# Recognition of a bacterial SH3 domain protein by a helical minibinder

The target is a dipeptidyl-peptidase SH3 domain-containing protein from Alphaproteobacteria. Its binding site runs from a helix through a loop into a strand, offering both nonpolar side chains and backbone groups available for hydrogen bonding.

Target sequence: MLAMTGPSVSADPGCLPVRGDLAHIKLAGRYFVPHYAVPMPRALKSGAILRVFGRDDAEVIADLPAGETFNVLDIAGKWSWGQLGEDGAVGYVALSDLEAA

Starting minibinder, 85 residues: SIIYYILQFFTFAINFILINFREAVKKKASKKLHKKLQKEAEILIDEMEKIVDKNLSKSSSKYKYYKLLLKAWRKALKELVKEAN

In silico complex, binder last:
Amino acid sequence: MLAMTGPSVSADPGCLPVRGDLAHIKLAGRYFVPHYAVPMPRALKSGAILRVFGRDDAEVIADLPAGETFNVLDIAGKWSWGQLGEDGAVGYVALSDLEAA
Amino acid sequence: SIIYYILQFFTFAINFILINFREAVKKKASKKLHKKLQKEAEILIDEMEKIVDKNLSKSSSKYKYYKLLLKAWRKALKELVKEAN
């Protein structure tokens, strides 16, 4: 539904923080999932890379600007899954690329 | 604990009624149905918040989680009511 006019000129499918049985808590009442995640904001280190999956050979979505906020929604192994800022790209970032909270 | 079972039930019910309301709005259902779904959602959200406030420690991670969830549901409901009008 979200009105994509204005804020995101081209609504990327990769900006919706829903993954299988998990969704960003802001989507409660819009997406029915077993679990909702509260974002944990973390600053990005220099050279951080956003990937499609949490593995070293995964397709790169983007190089991420240092100092920007990555809102972490899940952590597994050495990988975080989350959303850049409030409405930005969704994907995986290595935990080593995140500043300590 | 029975409190977390009850809260899980409310979570399920509230998500379900909001999704039904969204479908009713999308299908341009009657104002009567829209008002019924709005009222049911408001009652469930308010009752769940009373349970959370009464039974969970305000310093607990569970309390904080459920308060954020209630906030998200109220935002979703408000937007649906606006869209329905």

At the start, helix 1 of the binder faces the target loop around G29, R30 and F32. Helix 3 rests against target I25, A28, Y36 and V38. All effects on binding described here, like the structures behind them, are computed predictions and not laboratory measurements. Each round makes one or two swaps in the best design so far, called the reference.

## Helix 1 and the edge of the site

In round 1, the N15->L swap is predicted to reduce affinity for the target. Binder N15 forms hydrogen bonds with target Y36 and the backbone of G29, while lying against F32 and Y36. Leucine is similar in size, but its side chain cannot form hydrogen bonds, and it settles against target M4 and F32 in a shifted pose. The position seems to suit a compact polar group, and N15 stays.

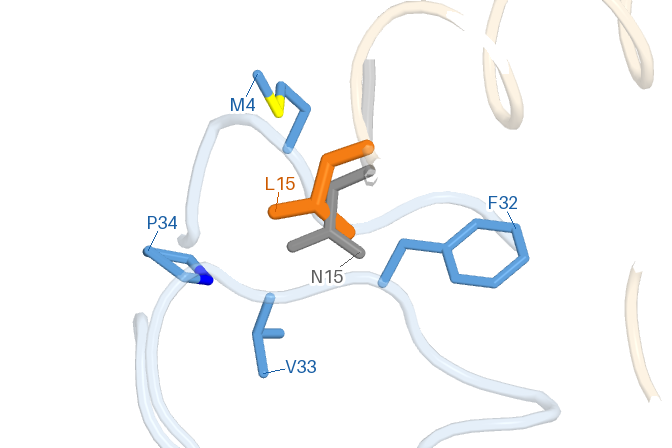
N15->L near target M4, F32, V33 and P34, with the old binder laid onto the new pose, the old side chain gray, the new one orange and target residues blue. Dashes in these pictures mark polar contacts in a single prediction; the discussion ignores those that don't recur across predictions.

Round 2 brings L18->S/E79->W, and the expectation is that the pair weakens binding. Binder L18 rests on target G29, which the shorter serine only grazes, and W79 finds no lasting partner. Binder N15 also loses its hydrogen bond to target G29. Poorer coverage of the loop may be the cause, though the swaps cannot be judged separately. Both are dropped.

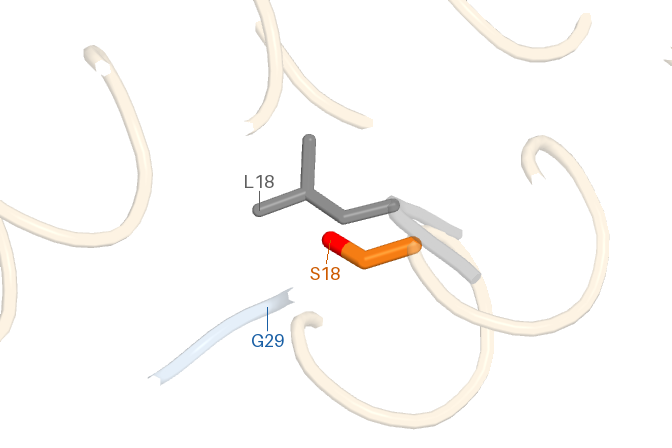
L18->S beside target G29.

In round 3, the binder with E83->Q roughly matches the reference in predicted binding. Neither glutamate nor its neutral amide holds on to the target from this position late in helix 3. New contacts elsewhere, binder I19 with target Y31 and binder A76 with target G29, bring no clear advantage, so E83 remains.

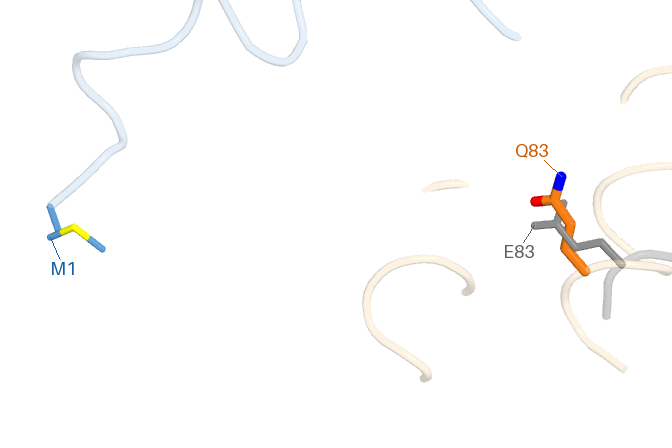
E83->Q, shown with target M1.

With E83->I installed in round 4, the design is expected to prove an equivalent binder. Isoleucine also lacks a steady target contact. Binder A72 picks up target K26, while binder Y65 lets go of target Y36. Charged, polar and nonpolar side chains thus fare alike at position 83, as suits a residue outside the interface. The reference is unchanged.

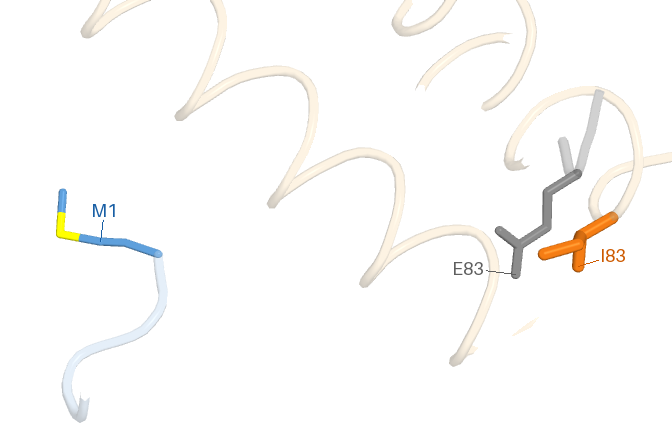
E83->I, shown with target M1.

Versus the reference, the L18->R/R22->L variant of round 5 is predicted to be about as good a binder. Binder R22 hydrogen-bonds to the backbone of target G29 but lies near the like charge of target R30. In the variant, L22 disengages and R18 takes over the bond to G29. The pose shifts, helix 3 gains contacts with target I25, K26 and A28, and binder N15 loses its hydrogen bonds. Gains and losses apparently cancel, and the pair is not kept.

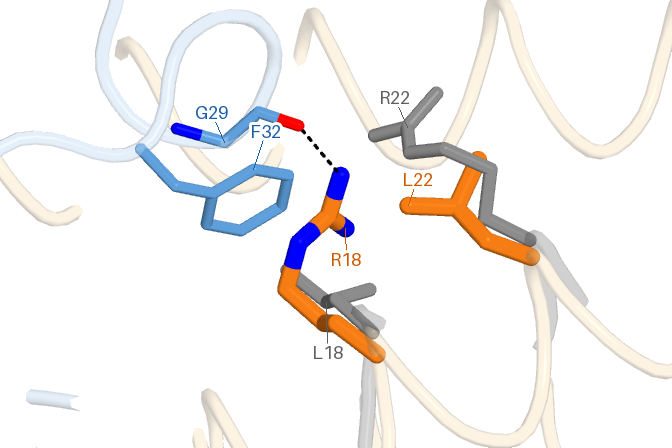
L18->R/R22->L near target G29 and F32, with the old binder laid onto the new pose.

## Where helices 1 and 3 meet target A28 and Y36

Round 6 evaluates A72->D, and the result is modelled as a far looser binder than the reference. Binder A72 sits just within reach of target I25, K26 and A28. With aspartate, no reliable bound structure emerges. A plausible reading is that a carboxylate must shed its water to enter this close, largely nonpolar space, a cost the nearby lysine does not repay. The swap is discarded.

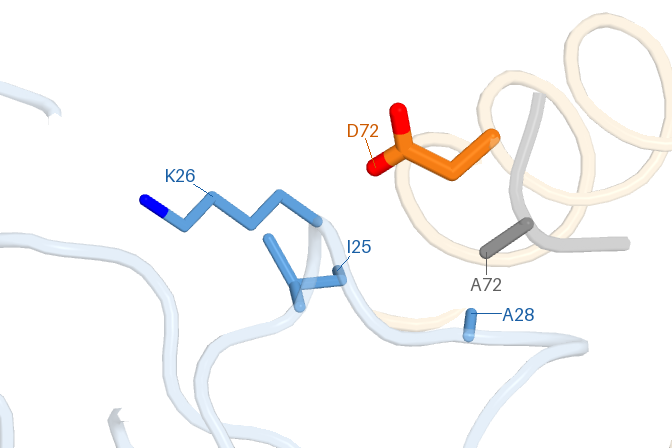
A72->D facing target I25, K26 and A28.

In round 7, N15->V/A76->L sharply reduces predicted affinity. Valine cannot supply the hydrogen bonds of binder N15, and leucine adds bulk where binder A76 brushes target A28. The variant cannot be placed with confidence, so its contacts are unknown. The loss agrees with round 1, although L76 may share the blame, and neither swap is retained.

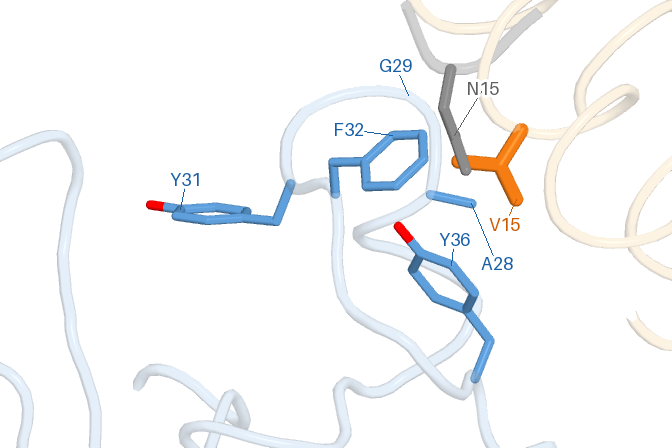
N15->V among target A28, G29, Y31, F32 and Y36.

The prediction for round 8 is that Y65->E/L69->F greatly weakens binding. Binder Y65 and L69 together cover target I25 and Y36. Glutamate puts a charge against this hydrophobic patch, while phenylalanine needs more room than leucine. Either could explain why the binder finds no convincing placement. The reference stands.

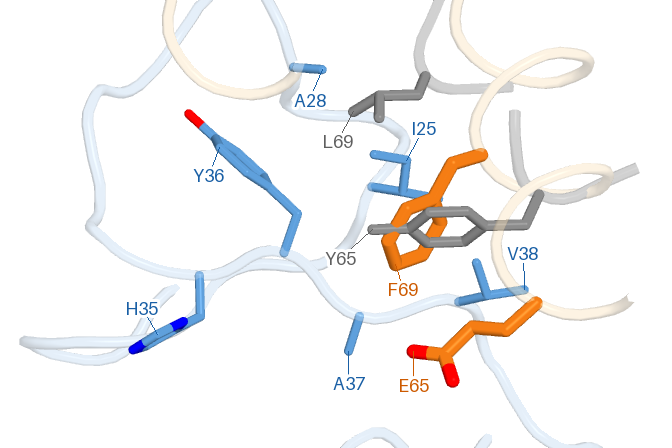
Y65->E/L69->F opposite target I25, A28, Y36 and V38.

In round 9, the binder with N15->F/L69->V is computed to underperform the reference by a wide margin. A large ring replaces the amide that bonds to target G29 and Y36, and valine has less reach than leucine toward target I25 and Y36. Crowding at one position and a gap at the other are both possible, but the modelled complex is too uncertain to tell. The pair is set aside.

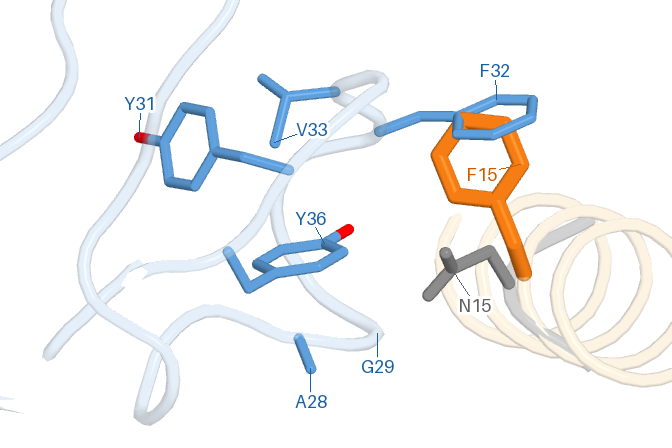
N15->F near target G29, F32 and Y36, with the variant laid onto the earlier design's pose.

With L69->K/A72->E installed in round 10, the design is expected to be a far inferior binder. Both swaps bring charge to the face that meets target I25, A28 and Y36, and no dependable pose results. As in round 6, the cost of burying charge is a likely reason. The starting design remains the reference.

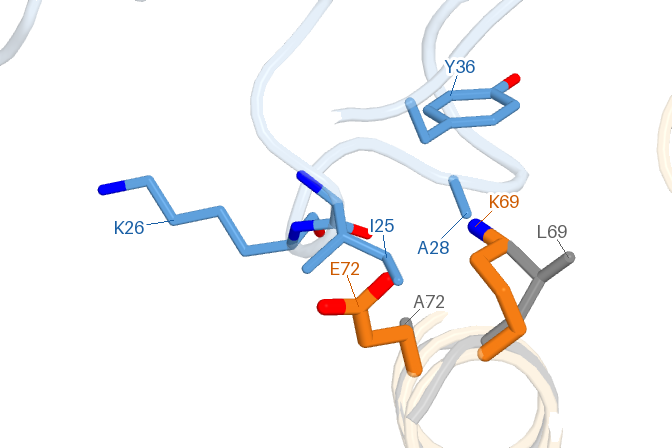
L69->K/A72->E near target I25, K26, A28 and Y36, with the variant laid onto the earlier design's pose.

## Helix 3 along the target loop

Versus the reference, the W73->Y variant of round 11 is predicted to be the stronger binder. Tryptophan leans on target A28, whereas tyrosine meets both A28 and G29. Nearby, binder A72 closes onto target K26 and A28, and binder A76 onto target G29, suggesting that the smaller ring lets helix 3 sit more snugly. Binder N15 loses its hydrogen bonds, so these are evidently not indispensable in every setting. Y73 is carried forward.

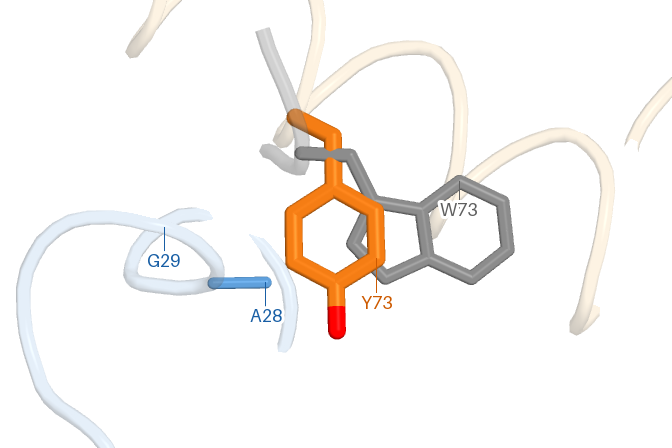
W73->Y beside target A28 and G29.

Round 12 evaluates A72->V/A76->R, and the result is modelled as a tighter binder than the new reference. Valine adds target I25 to alanine's contacts with K26 and A28. Arginine extends along target G29 to R30, despite their like-charged arginine tips. Binder Q8 gains a hydrogen bond to the backbone of target P34 and binder N15 recovers its own bonds, while binder R22 releases target G29 and R30. Fuller packing may outweigh the repulsion, but the credit belongs to the pair, which enters the reference.

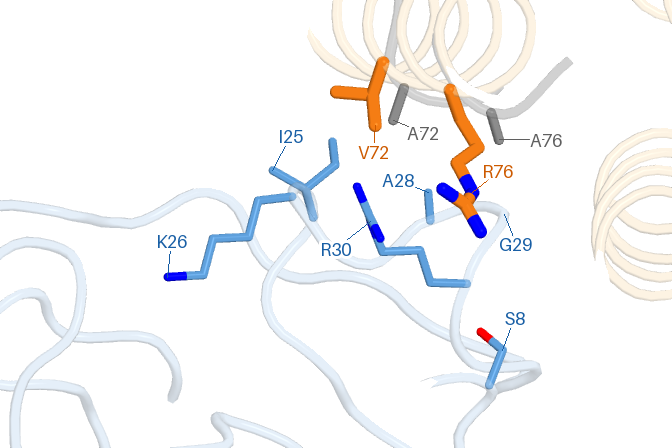
A72->V/A76->R along target I25, K26, A28, G29 and R30.

## Helix 1 around target F32

In round 13, the F16->H swap is about neutral for predicted affinity. Phenylalanine and histidine both merely skim target F32, so a more polar ring presumably has little packing to disturb. The reference keeps F16.

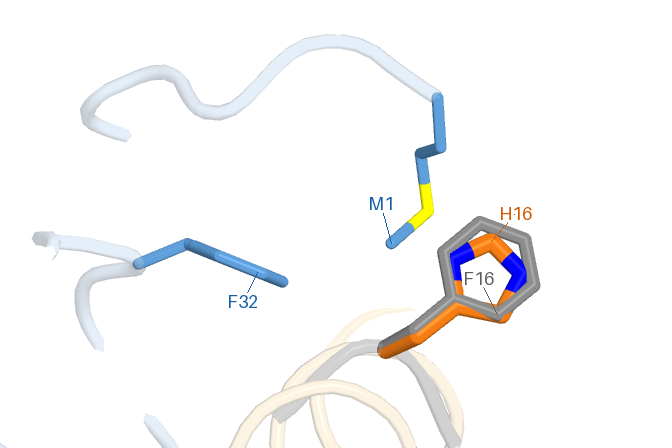
F16->H with target M1 and F32.

The expectation in round 14 is that F12->P/F16->Y weakens binding. Proline preserves the contact of binder F12 with target F32, and Y16 only brushes target L2 and F32. However, binder Q8 loses its hydrogen bond to target P34. Proline lacks the backbone NH that would bond to residue 8 in a helix, so it may distort this turn, though its effect is not isolated. Both swaps are dropped.

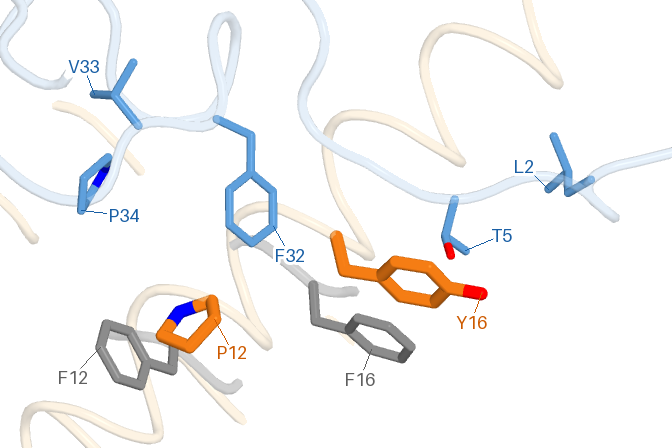
F12->P/F16->Y near target L2, F32 and P34.

In round 15, the binder with F12->L/I19->R is predicted to outbind the reference. Position 12 moves its contact from target F32 to P34. Binder I19 touches target R30 and F32, and R19 keeps only F32, a reminder that arginine can lie against an aromatic ring. Binder R22 joins it there, and binder N15 trades its backbone partner from target G29 to V33. Helix 1 appears to find a better seat, even though binder L18 leaves target G29 and binder V72 leaves target I25. The two swaps are adopted together.

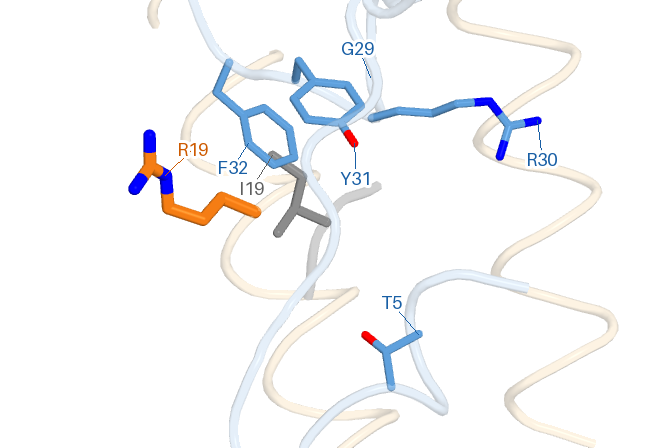
I19->R near target G29, R30, Y31 and F32.

## Helix 3 against target I25, Y36 and V38

With L68->F/L69->F installed in round 16, the design is expected to prove a much poorer binder. Binder L68 lies against target I25 and V38, and binder L69 against target I25 and Y36. The variant has no trustworthy bound arrangement. Since phenylalanine is also hydrophobic, size and shape are the likelier problem. The leucines stay.

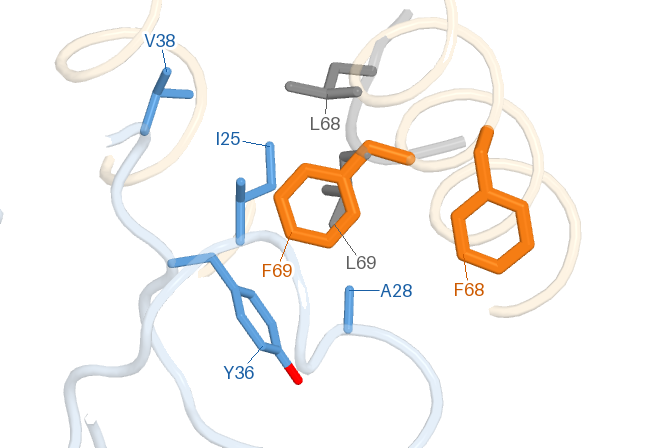
L68->F/L69->F opposite target I25, A28, Y36 and V38.

Versus the reference, the L69->I/E79->M variant of round 17 is predicted to be by far the weaker binder. Isoleucine moves the branch point of the side chain facing target I25 and Y36. Methionine removes the salt bridge that binder E79 now makes with target R30. With the variant's placement unresolved, the loss cannot be assigned to either swap, and neither is kept.

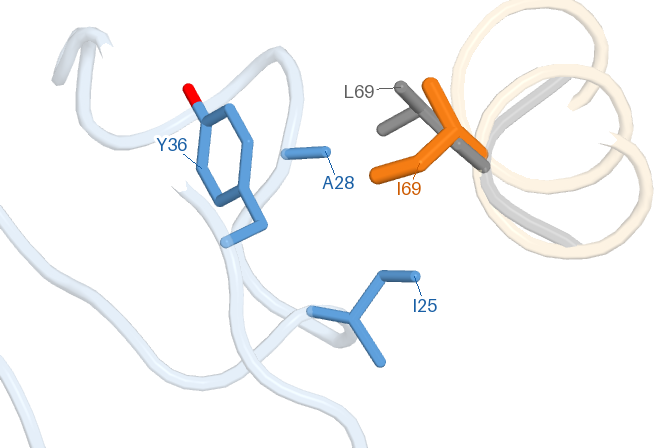
L69->I near target I25, A28 and Y36, with the variant laid onto the earlier design's pose.

## The interface as a whole

The best design is the reference from round 15, which carries F12->L/I19->R/A72->V/W73->Y/A76->R. It is predicted to bind far better than the start, and its interface is modelled with confidence.

Final sequence: SIIYYILQFFTLAINFILRNFREAVKKKASKKLHKKLQKEAEILIDEMEKIVDKNLSKSSSKYKYYKLLLKVYRKRLKELVKEAN

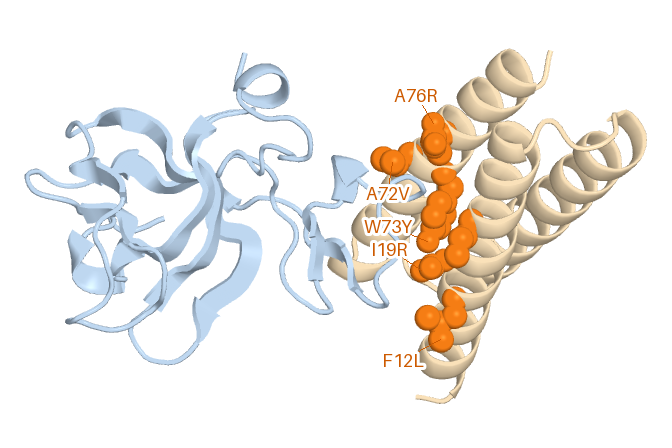
The whole final complex, with the target pale blue, the binder pale orange and the side chains that differ from the start as orange spheres.

On helix 3, the predictions favor a closely fitted hydrophobic face. Binder Y65, L68 and L69 cover target I25, Y36 and V38, with Y65 also bonding to the backbone of Y36. Leucine is the safest choice at 69, since every variant replacing it fares far worse, although each carries a second swap. Position 72 suits a small nonpolar residue against target K26 and A28, and position 73 prefers tyrosine to tryptophan. Farther along, binder R76 bonds to the backbone of target G29, and binder E79 pairs with target R30.

On helix 1, the predictions favor asparagine at 15, which, like binder Q8, hydrogen-bonds to the target backbone. Around it, binder L12 meets target P34, while binder L18, R19 and R22 offer leucine and long arginine side chains to target F32. Binder position 83 tolerates varied chemistry, and position 16 accepts histidine. The predictions argue most directly against an acidic residue at 72 and a hydrophobic one at 15. On the evidence of paired swaps, they also discourage charge at 65 or 69, aromatic bulk at 68 and 69, and proline at 12.